# Mutating an antibody Fv against quinol monooxygenase YgiN

The target is quinol monooxygenase YgiN from Actinomycetes: MTVDRGQWTLLEAQPGKGDVLAEFLRECHGLAASETGTVAWLALRLSETTFGLLATFQGEPARRVHLAGAIPAGIAHAAGELLAGEPDSRPVDILGAT

The starting Fv, numbered sequentially along each chain: VH: DVQLQESGPGLVKPSQSLSLTCSVTGYSITGGYFWNWIRQFPGNKLEWMGYIIFNGFTYYNPSLKNRVSITRDTSKNQFFLKLNSVTAEDTARYYCTRIDGDSSYWGQGTLVTVSA VL: DIVMTQSQKFMSTSVGDRVSITCKASQNSDSVVAWYQQKPGQSPKLLIYSDTLRATGVPDRFTGSGSGTDFTLTINNMKSEDLADYFCQQKNNKQITFGAGTKLELK

In silico complex, binder last:
Amino acid sequence: MTVDRGQWTLLEAQPGKGDVLAEFLRECHGLAASETGTVAWLALRLSETTFGLLATFQGEPARRVHLAGAIPAGIAHAAGELLAGEPDSRPVDILGAT
Amino acid sequence: DVQLQESGPGLVKPSQSLSLTCSVTGYSITGGYFWNWIRQFPGNKLEWMGYIIFNGFTYYNPSLKNRVSITRDTSKNQFFLKLNSVTAEDTARYYCTRIDGDSSYWGQGTLVTVSA
Amino acid sequence: DIVMTQSQKFMSTSVGDRVSITCKASQNSDSVVAWYQQKPGQSPKLLIYSDTLRATGVPDRFTGSGSGTDFTLTINNMKSEDLADYFCQQKNNKQITFGAGTKLELK
């Protein structure tokens, strides 16, 4: 039962869309609770328009299920309206979690 | 505890539109996951038709050439299929589904026959 | 678009046999692969998800294997209740694609 996999995503909002993106990400957080393989899902606001997402998993199969899920799909569909560019998303190893 | 139930006419004439309703209990269609229409032809081939997700966005099978639309009524916890310009080749059992990563929920399916 | 090919439409088998059903994706992708069982008159039932993981309640005689483009559902110690149609499915956050199915029949 080791949380050892994660997904890090950077999102840049279009000018003036930071608050709208923040509210969208709060909606996504409400959905993450139903993802049984997703241990933590964090949405971070780094600036007015820059956001980070960290999702964590017990193993690679759970990470792949999340990537095929509704939260990434919702972000991809909203990108043209809300984001200045494509999400910058990458797998990460979780070196420690408490 | 999630249940899906298809309803709608079982017989549709060629060139008309097929319209079906999926009634969902036990989970909100705005609460996550993919809410799909999938059909099964005679001979058992399965074809995914499209989905609607929590924020109302839809994505459709490109092979249906824009004949398909999926809509919803969140106050009734229902989502809908419309398939335009049907032919006999659209005769199939139509399922509504919720597909998760680690589970899936299917209605019983409803047979739709396209015949003059 | 990803095509999922199940090259065997029918397979003859006997109770107690080890049966392997194959599925080939047209390209290596970021999607996950699932396997479904369908008995006459019933809706499809999920057996395997994320390539290799058994869904809740699925007996351990069902195993999924493979990666990339080549995937296999294996039934060890085949039982009469396992006679059914079996479908592979790929899913990503845009599309879902099914194989054409494989029907298991008694010899």

All structures and outcomes here are computed, and none is measured.

## Step 1: heavy N55T, light K91T

We mutate heavy N to T at position 55 and light K to T at position 91. N55, in CDR-H2, grazes target F24 and G74; K91, in CDR-L3, hydrogen-bonds to the target's A68 backbone.

Computed binding goes down. T55 settles against F24, but heavy I53 and F54 shed contacts, and T91 loses the hydrogen bond, probably for lack of reach.

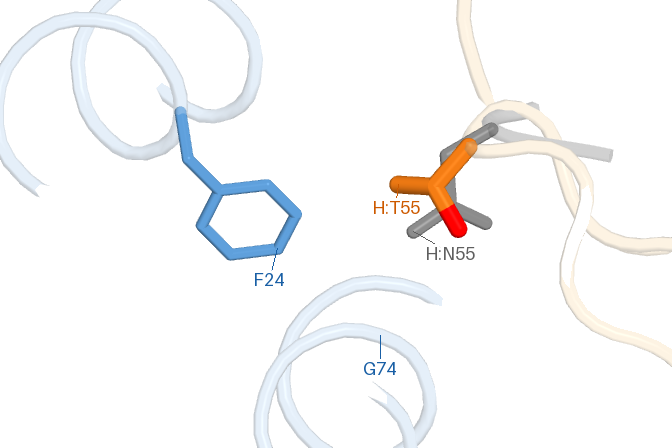
Heavy N55T beside target F24 and G74, with the old side chain gray, the new one orange and target residues blue. In every panel, a dashed line is a polar contact in that particular model; some don't hold up in repeat predictions, and the text doesn't count them.

## Step 2: heavy G32I, heavy Y51H

Heavy G to I at position 32 accompanies heavy Y to H at position 51. The original residues brush target L31 and A73, respectively.

The design ranks far lower and cannot be placed reliably on the target. Isoleucine may not fit where CDR-H1 has glycine, though either mutation could be responsible.

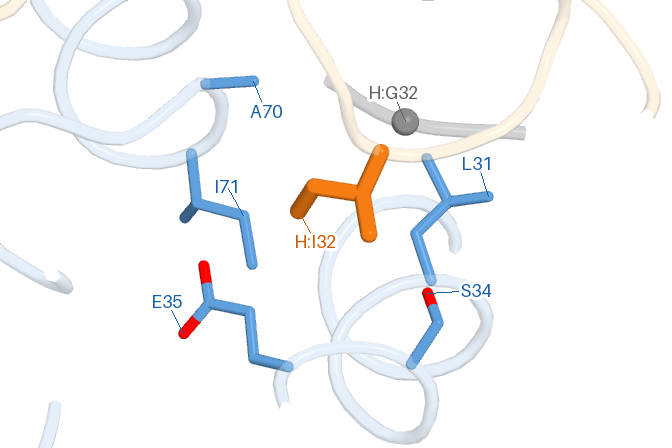
Heavy G32I with target L31, S34, E35, A70 and I71.

## Step 3: light V32D, light Y49V

Light V32 in CDR-L1 rests against target R64, and framework Y49 against target V65. We change V to D at position 32 and Y to V at position 49.

The pair is predicted to impair binding severely, leaving no trustworthy model of the complex. Removing nonpolar surface at both positions plausibly outweighs any attraction between aspartate and R64.

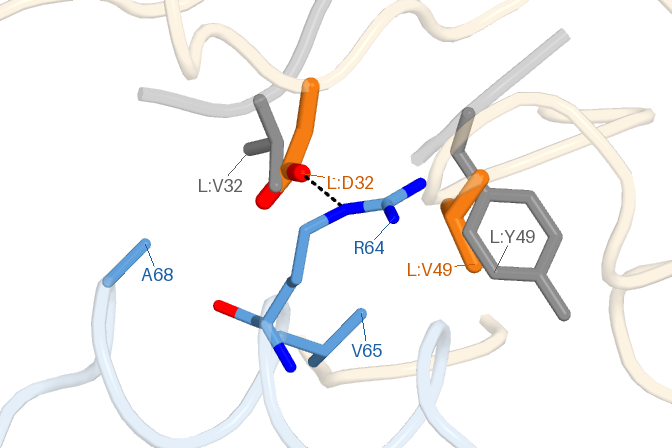
Light V32D and Y49V with target R64, V65 and A68.

## Step 4: heavy D100N, light V32I

Next come heavy D to N at position 100, in CDR-H3, and light V to I at position 32. D100 has no consistent target contact, while V32 lies against target R64.

Computed binding goes up, and this becomes the working design. I32 spans target R64, V65 and A68, N100 skims V65 and G69, and heavy D102 also meets V65. Fuller hydrophobic packing, the removal of a charge near nonpolar surface, or both may help.

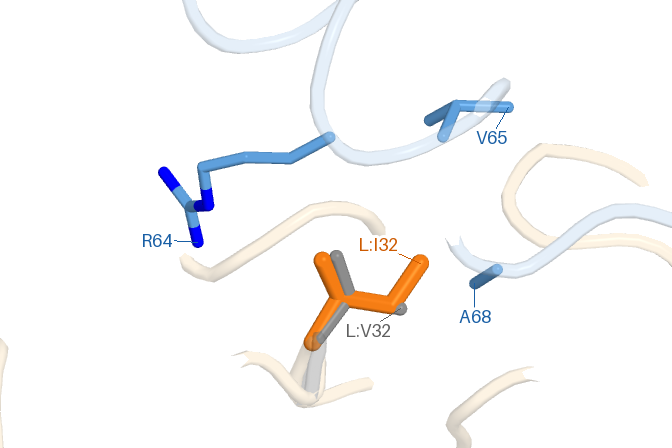
Light V32I with target R64, V65 and A68.

## Step 5: heavy Y33G, heavy Y59S

Two heavy tyrosines shrink: Y to G at position 33 and Y to S at position 59. Y33 leans on target S34 and hydrogen-bonds to its backbone; Y59 lies against target H77.

This ranks higher, and both mutations are kept. G33 and S59 only graze A70 and H77, and heavy D102 leaves V65, but heavy N100 now bonds to the S34 backbone. Removing the Y33 ring may let N100 take over that role.

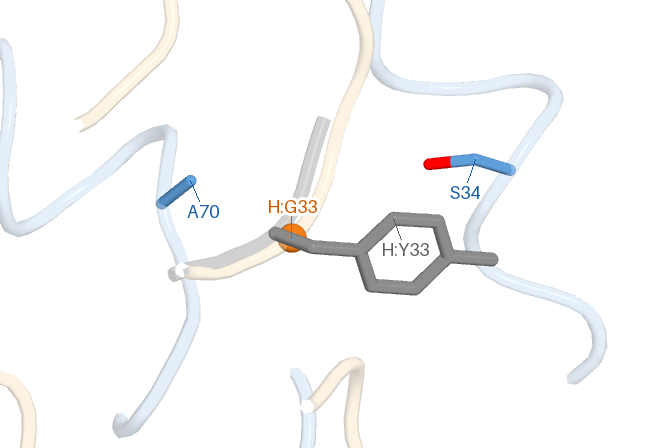
Heavy Y33G with target S34 and A70.

## Step 6: heavy G33Y, heavy F54R

We mutate heavy G to Y at position 33 and heavy F to R at position 54. G33 skims target A70, while F54 nestles among target F24, E27, C28, L31, A70 and G74.

The result is a much poorer predicted binder. Y33 takes the S34 hydrogen bond back from N100. R54 bonds to the E27 backbone but packs only against E27 and L31, suggesting that a charged chain suits this largely hydrophobic pocket poorly.

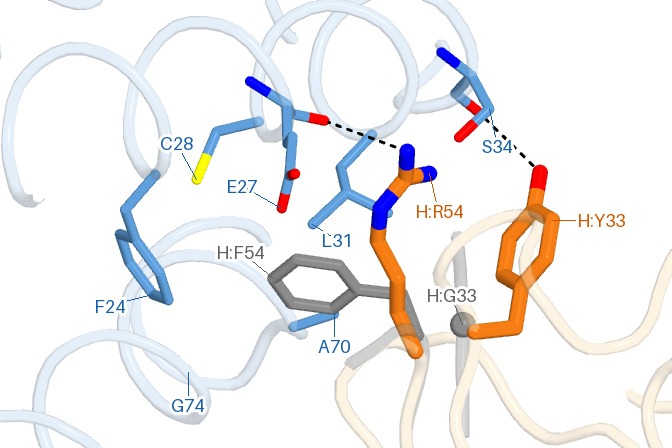
Heavy F54R and G33Y with target F24, E27, C28, L31, S34, A70 and G74.

## Step 7: heavy G31S, light D30E

Heavy G to S at position 31 comes with light D to E at position 30. G31 brushes target L31, and D30 has no lasting contact.

The design ranks lower. Contacts are essentially unchanged and do not explain why.

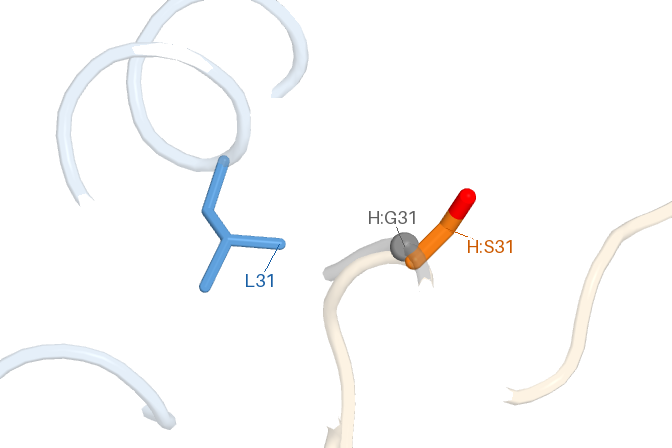
Heavy G31S beside target L31.

## Step 8: heavy F57L, light D30R

This step changes heavy F to L at position 57 and light D to R at position 30. F57 covers target H77 and A78; D30 has no regular partner.

A weaker binder is expected. L57 keeps H77 but loses A78, heavy Y51 loses its hydrogen bond to H77, and R30 finds no partner. Leucine may be too small to replace the ring.

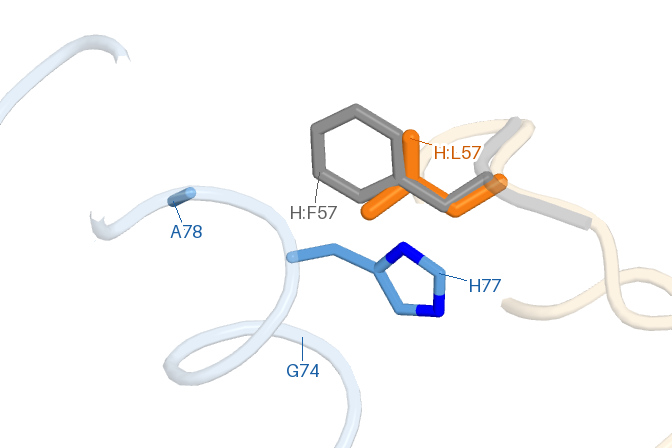
Heavy F57L with target G74, H77 and A78.

## Step 9: heavy Y27T, light I32E

We try heavy Y to T at position 27 and light I to E at position 32. Y27 now only grazes target S34, whereas I32 sits against target R64, V65 and A68.

Computed binding goes down. T27 loses contact, heavy N100 loses its S34 bond, and E32 just brushes V65 and A68, forming no salt bridge with R64. Together with step 3, this suggests that position 32 prefers hydrocarbon to acid.

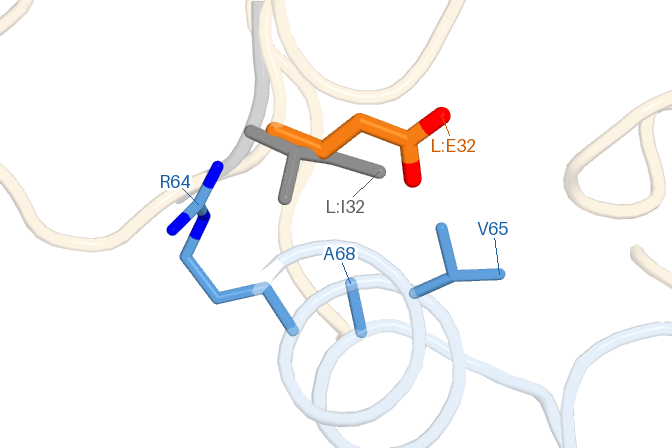
Light I32E with target R64, V65 and A68.

## Step 10: heavy G32I, heavy I53W

Heavy G to I at position 32 is now paired with heavy I to W at position 53. G32 skims target L31 and S34, and I53 meets target A73.

The design ranks far lower, with no dependable binding geometry. Both added side chains could crowd the interface. G32I is shared with step 2, making it a suspect, although it is never tested alone.

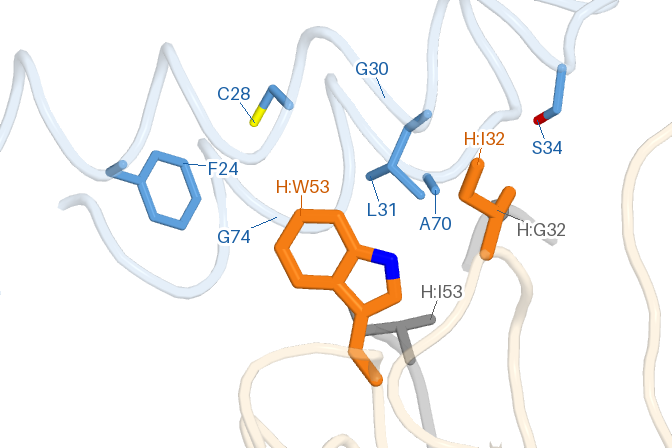
Heavy I53W and G32I with target F24, C28, G30, L31, S34, A70 and G74.

## Step 11: heavy F54N, light S31K

The mutations are heavy F to N at position 54 and light S to K at position 31. F54 fills the pocket beside target F24 and L31, and S31 hydrogen-bonds through its backbone to target R64.

They are predicted to impair binding. K31 preserves that bond, and heavy F57 picks up G74, but N54 retains only L31. As with arginine, losing the ring's packing is the likely cost.

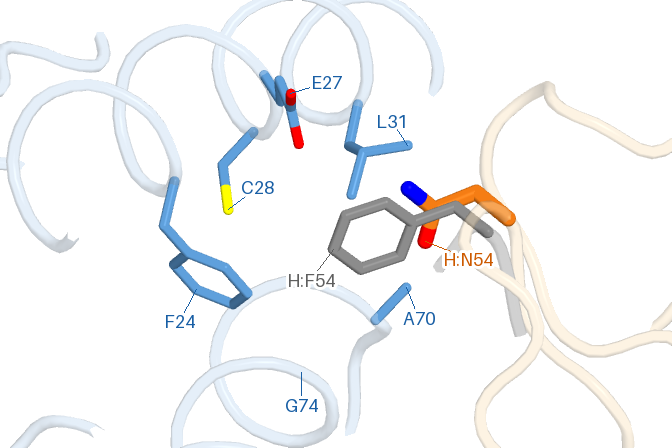
Heavy F54N with target F24, E27, C28, L31, A70 and G74.

## Step 12: heavy G33Y, light S31W

We combine heavy G to Y at position 33 with light S to W at position 31. G33 lies lightly against target A70; the S31 backbone bonds to target R64.

Computed binding is about unchanged, so the working design stays. Y33 again replaces N100 at S34, W31 keeps the backbone bond, and light N93 gains one to the L67 backbone. Unless W31 compensates, Y33 is tolerable, which points to F54R in step 6.

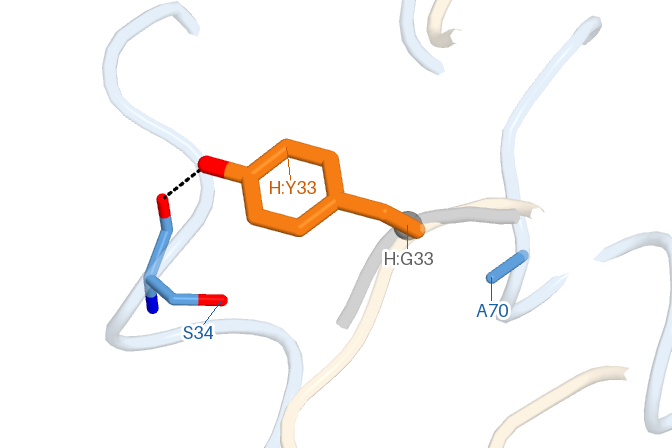
Heavy G33Y with target S34 and A70.

## Step 13: light S31A, light S50D

On the light chain, we change S to A at position 31 and S to D at position 50. S31 bonds to target R64, while S50, in CDR-L2, touches target P61 and hydrogen-bonds to its backbone.

Computed binding goes down sharply. D50 contacts P61 and V65 and forms a salt bridge with R64, but both original hydrogen bonds vanish, as do those from heavy N100 to S34 and heavy D102 to T36. Such scattered losses suggest that the whole Fv shifts.

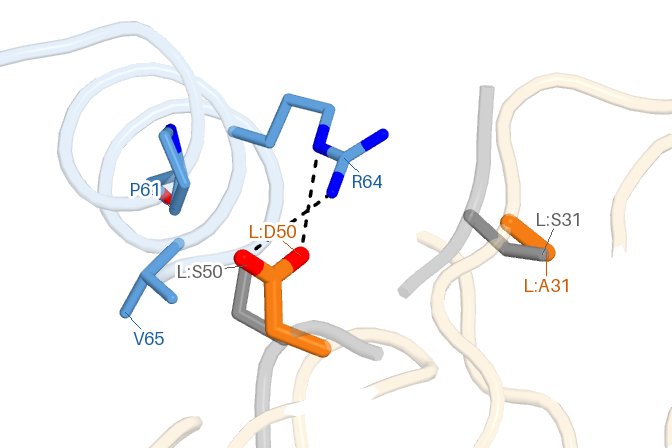
Light S50D and S31A with target P61, R64 and V65.

## Step 14: heavy N55Q, light L53V

Heavy N to Q at position 55 joins light L to V at position 53. N55 grazes target F24, E27 and G74, and L53 rests on target P61.

The pair is predicted to improve binding and enters the working design. Q55 lies against F24 and E27 and hydrogen-bonds to E27, while V53 keeps P61. Heavy F57 gains F24 and G74, and heavy D102 regains V65, though heavy F54 loses A70. Glutamine's extra reach is a plausible cause, but V53 may contribute.

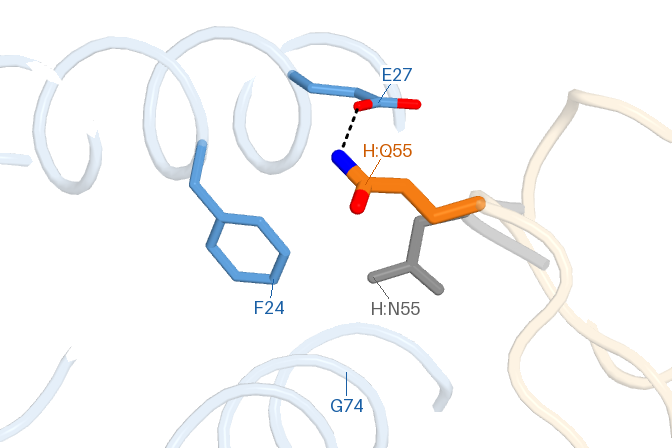
Heavy N55Q with target F24, E27 and G74.

## Step 15: heavy T30P, heavy F57Y

We mutate heavy T to P at position 30 and heavy F to Y at position 57. T30 brushes target L31; F57 covers target F24, G74, H77 and A78.

The design ranks about level and is not adopted. Both new residues keep the old contacts, although heavy Q55 loses F24 and heavy N100 its S34 bond. Either aromatic ring appears to fit.

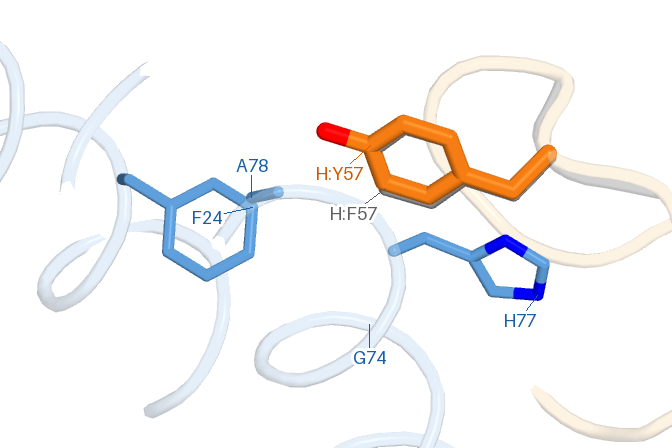
Heavy F57Y with target F24, G74, H77 and A78.

## What the target wants

The best design comes from step 14 and ranks far above the start, with a confidently modelled interface. It carries heavy Y33G, N55Q, Y59S and D100N, plus light V32I and L53V.

Its sequence is: VH: DVQLQESGPGLVKPSQSLSLTCSVTGYSITGGGFWNWIRQFPGNKLEWMGYIIFQGFTSYNPSLKNRVSITRDTSKNQFFLKLNSVTAEDTARYYCTRINGDSSYWGQGTLVTVSA VL: DIVMTQSQKFMSTSVGDRVSITCKASQNSDSIVAWYQQKPGQSPKLLIYSDTVRATGVPDRFTGSGSGTDFTLTINNMKSEDLADYFCQQKNNKQITFGAGTKLELK

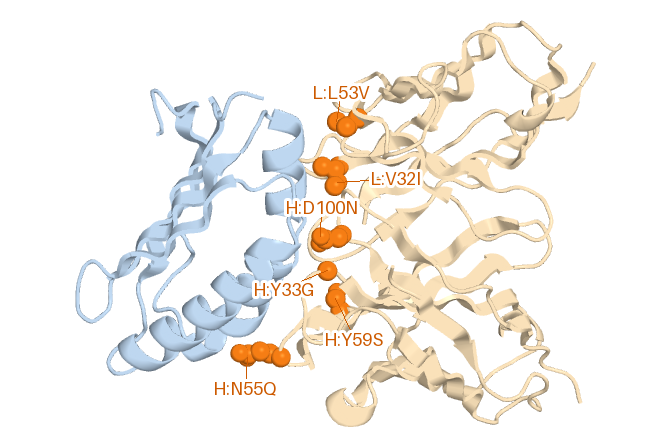
The final complex, with the target pale blue, the binder pale orange and side chains that differ from the start as orange spheres.

Since mutations come in pairs, individual preferences are inferences. The predictions favor aromatic rings on the target's helical face: phenylalanine at heavy 54 against F24, C28 and L31, and phenylalanine or tyrosine at heavy 57 over H77 and A78. Heavy F34 and I53 cover the surface around A73, and light I32 and Y49 supply nonpolar packing around V65.

Polar groups are favored where they reach a partner: heavy Q55 to E27, N100 to the S34 backbone, D102 to T36 and Y51 to H77. On the light chain, S50 and K91 bond to the P61 and A68 backbones, while D51 and the S31 backbone hold R64.

The predictions argue against polar replacements at heavy 54, leucine at heavy 57, bulk at heavy 32, and acids at light 32 or 50, however inviting the nearby R64 looks.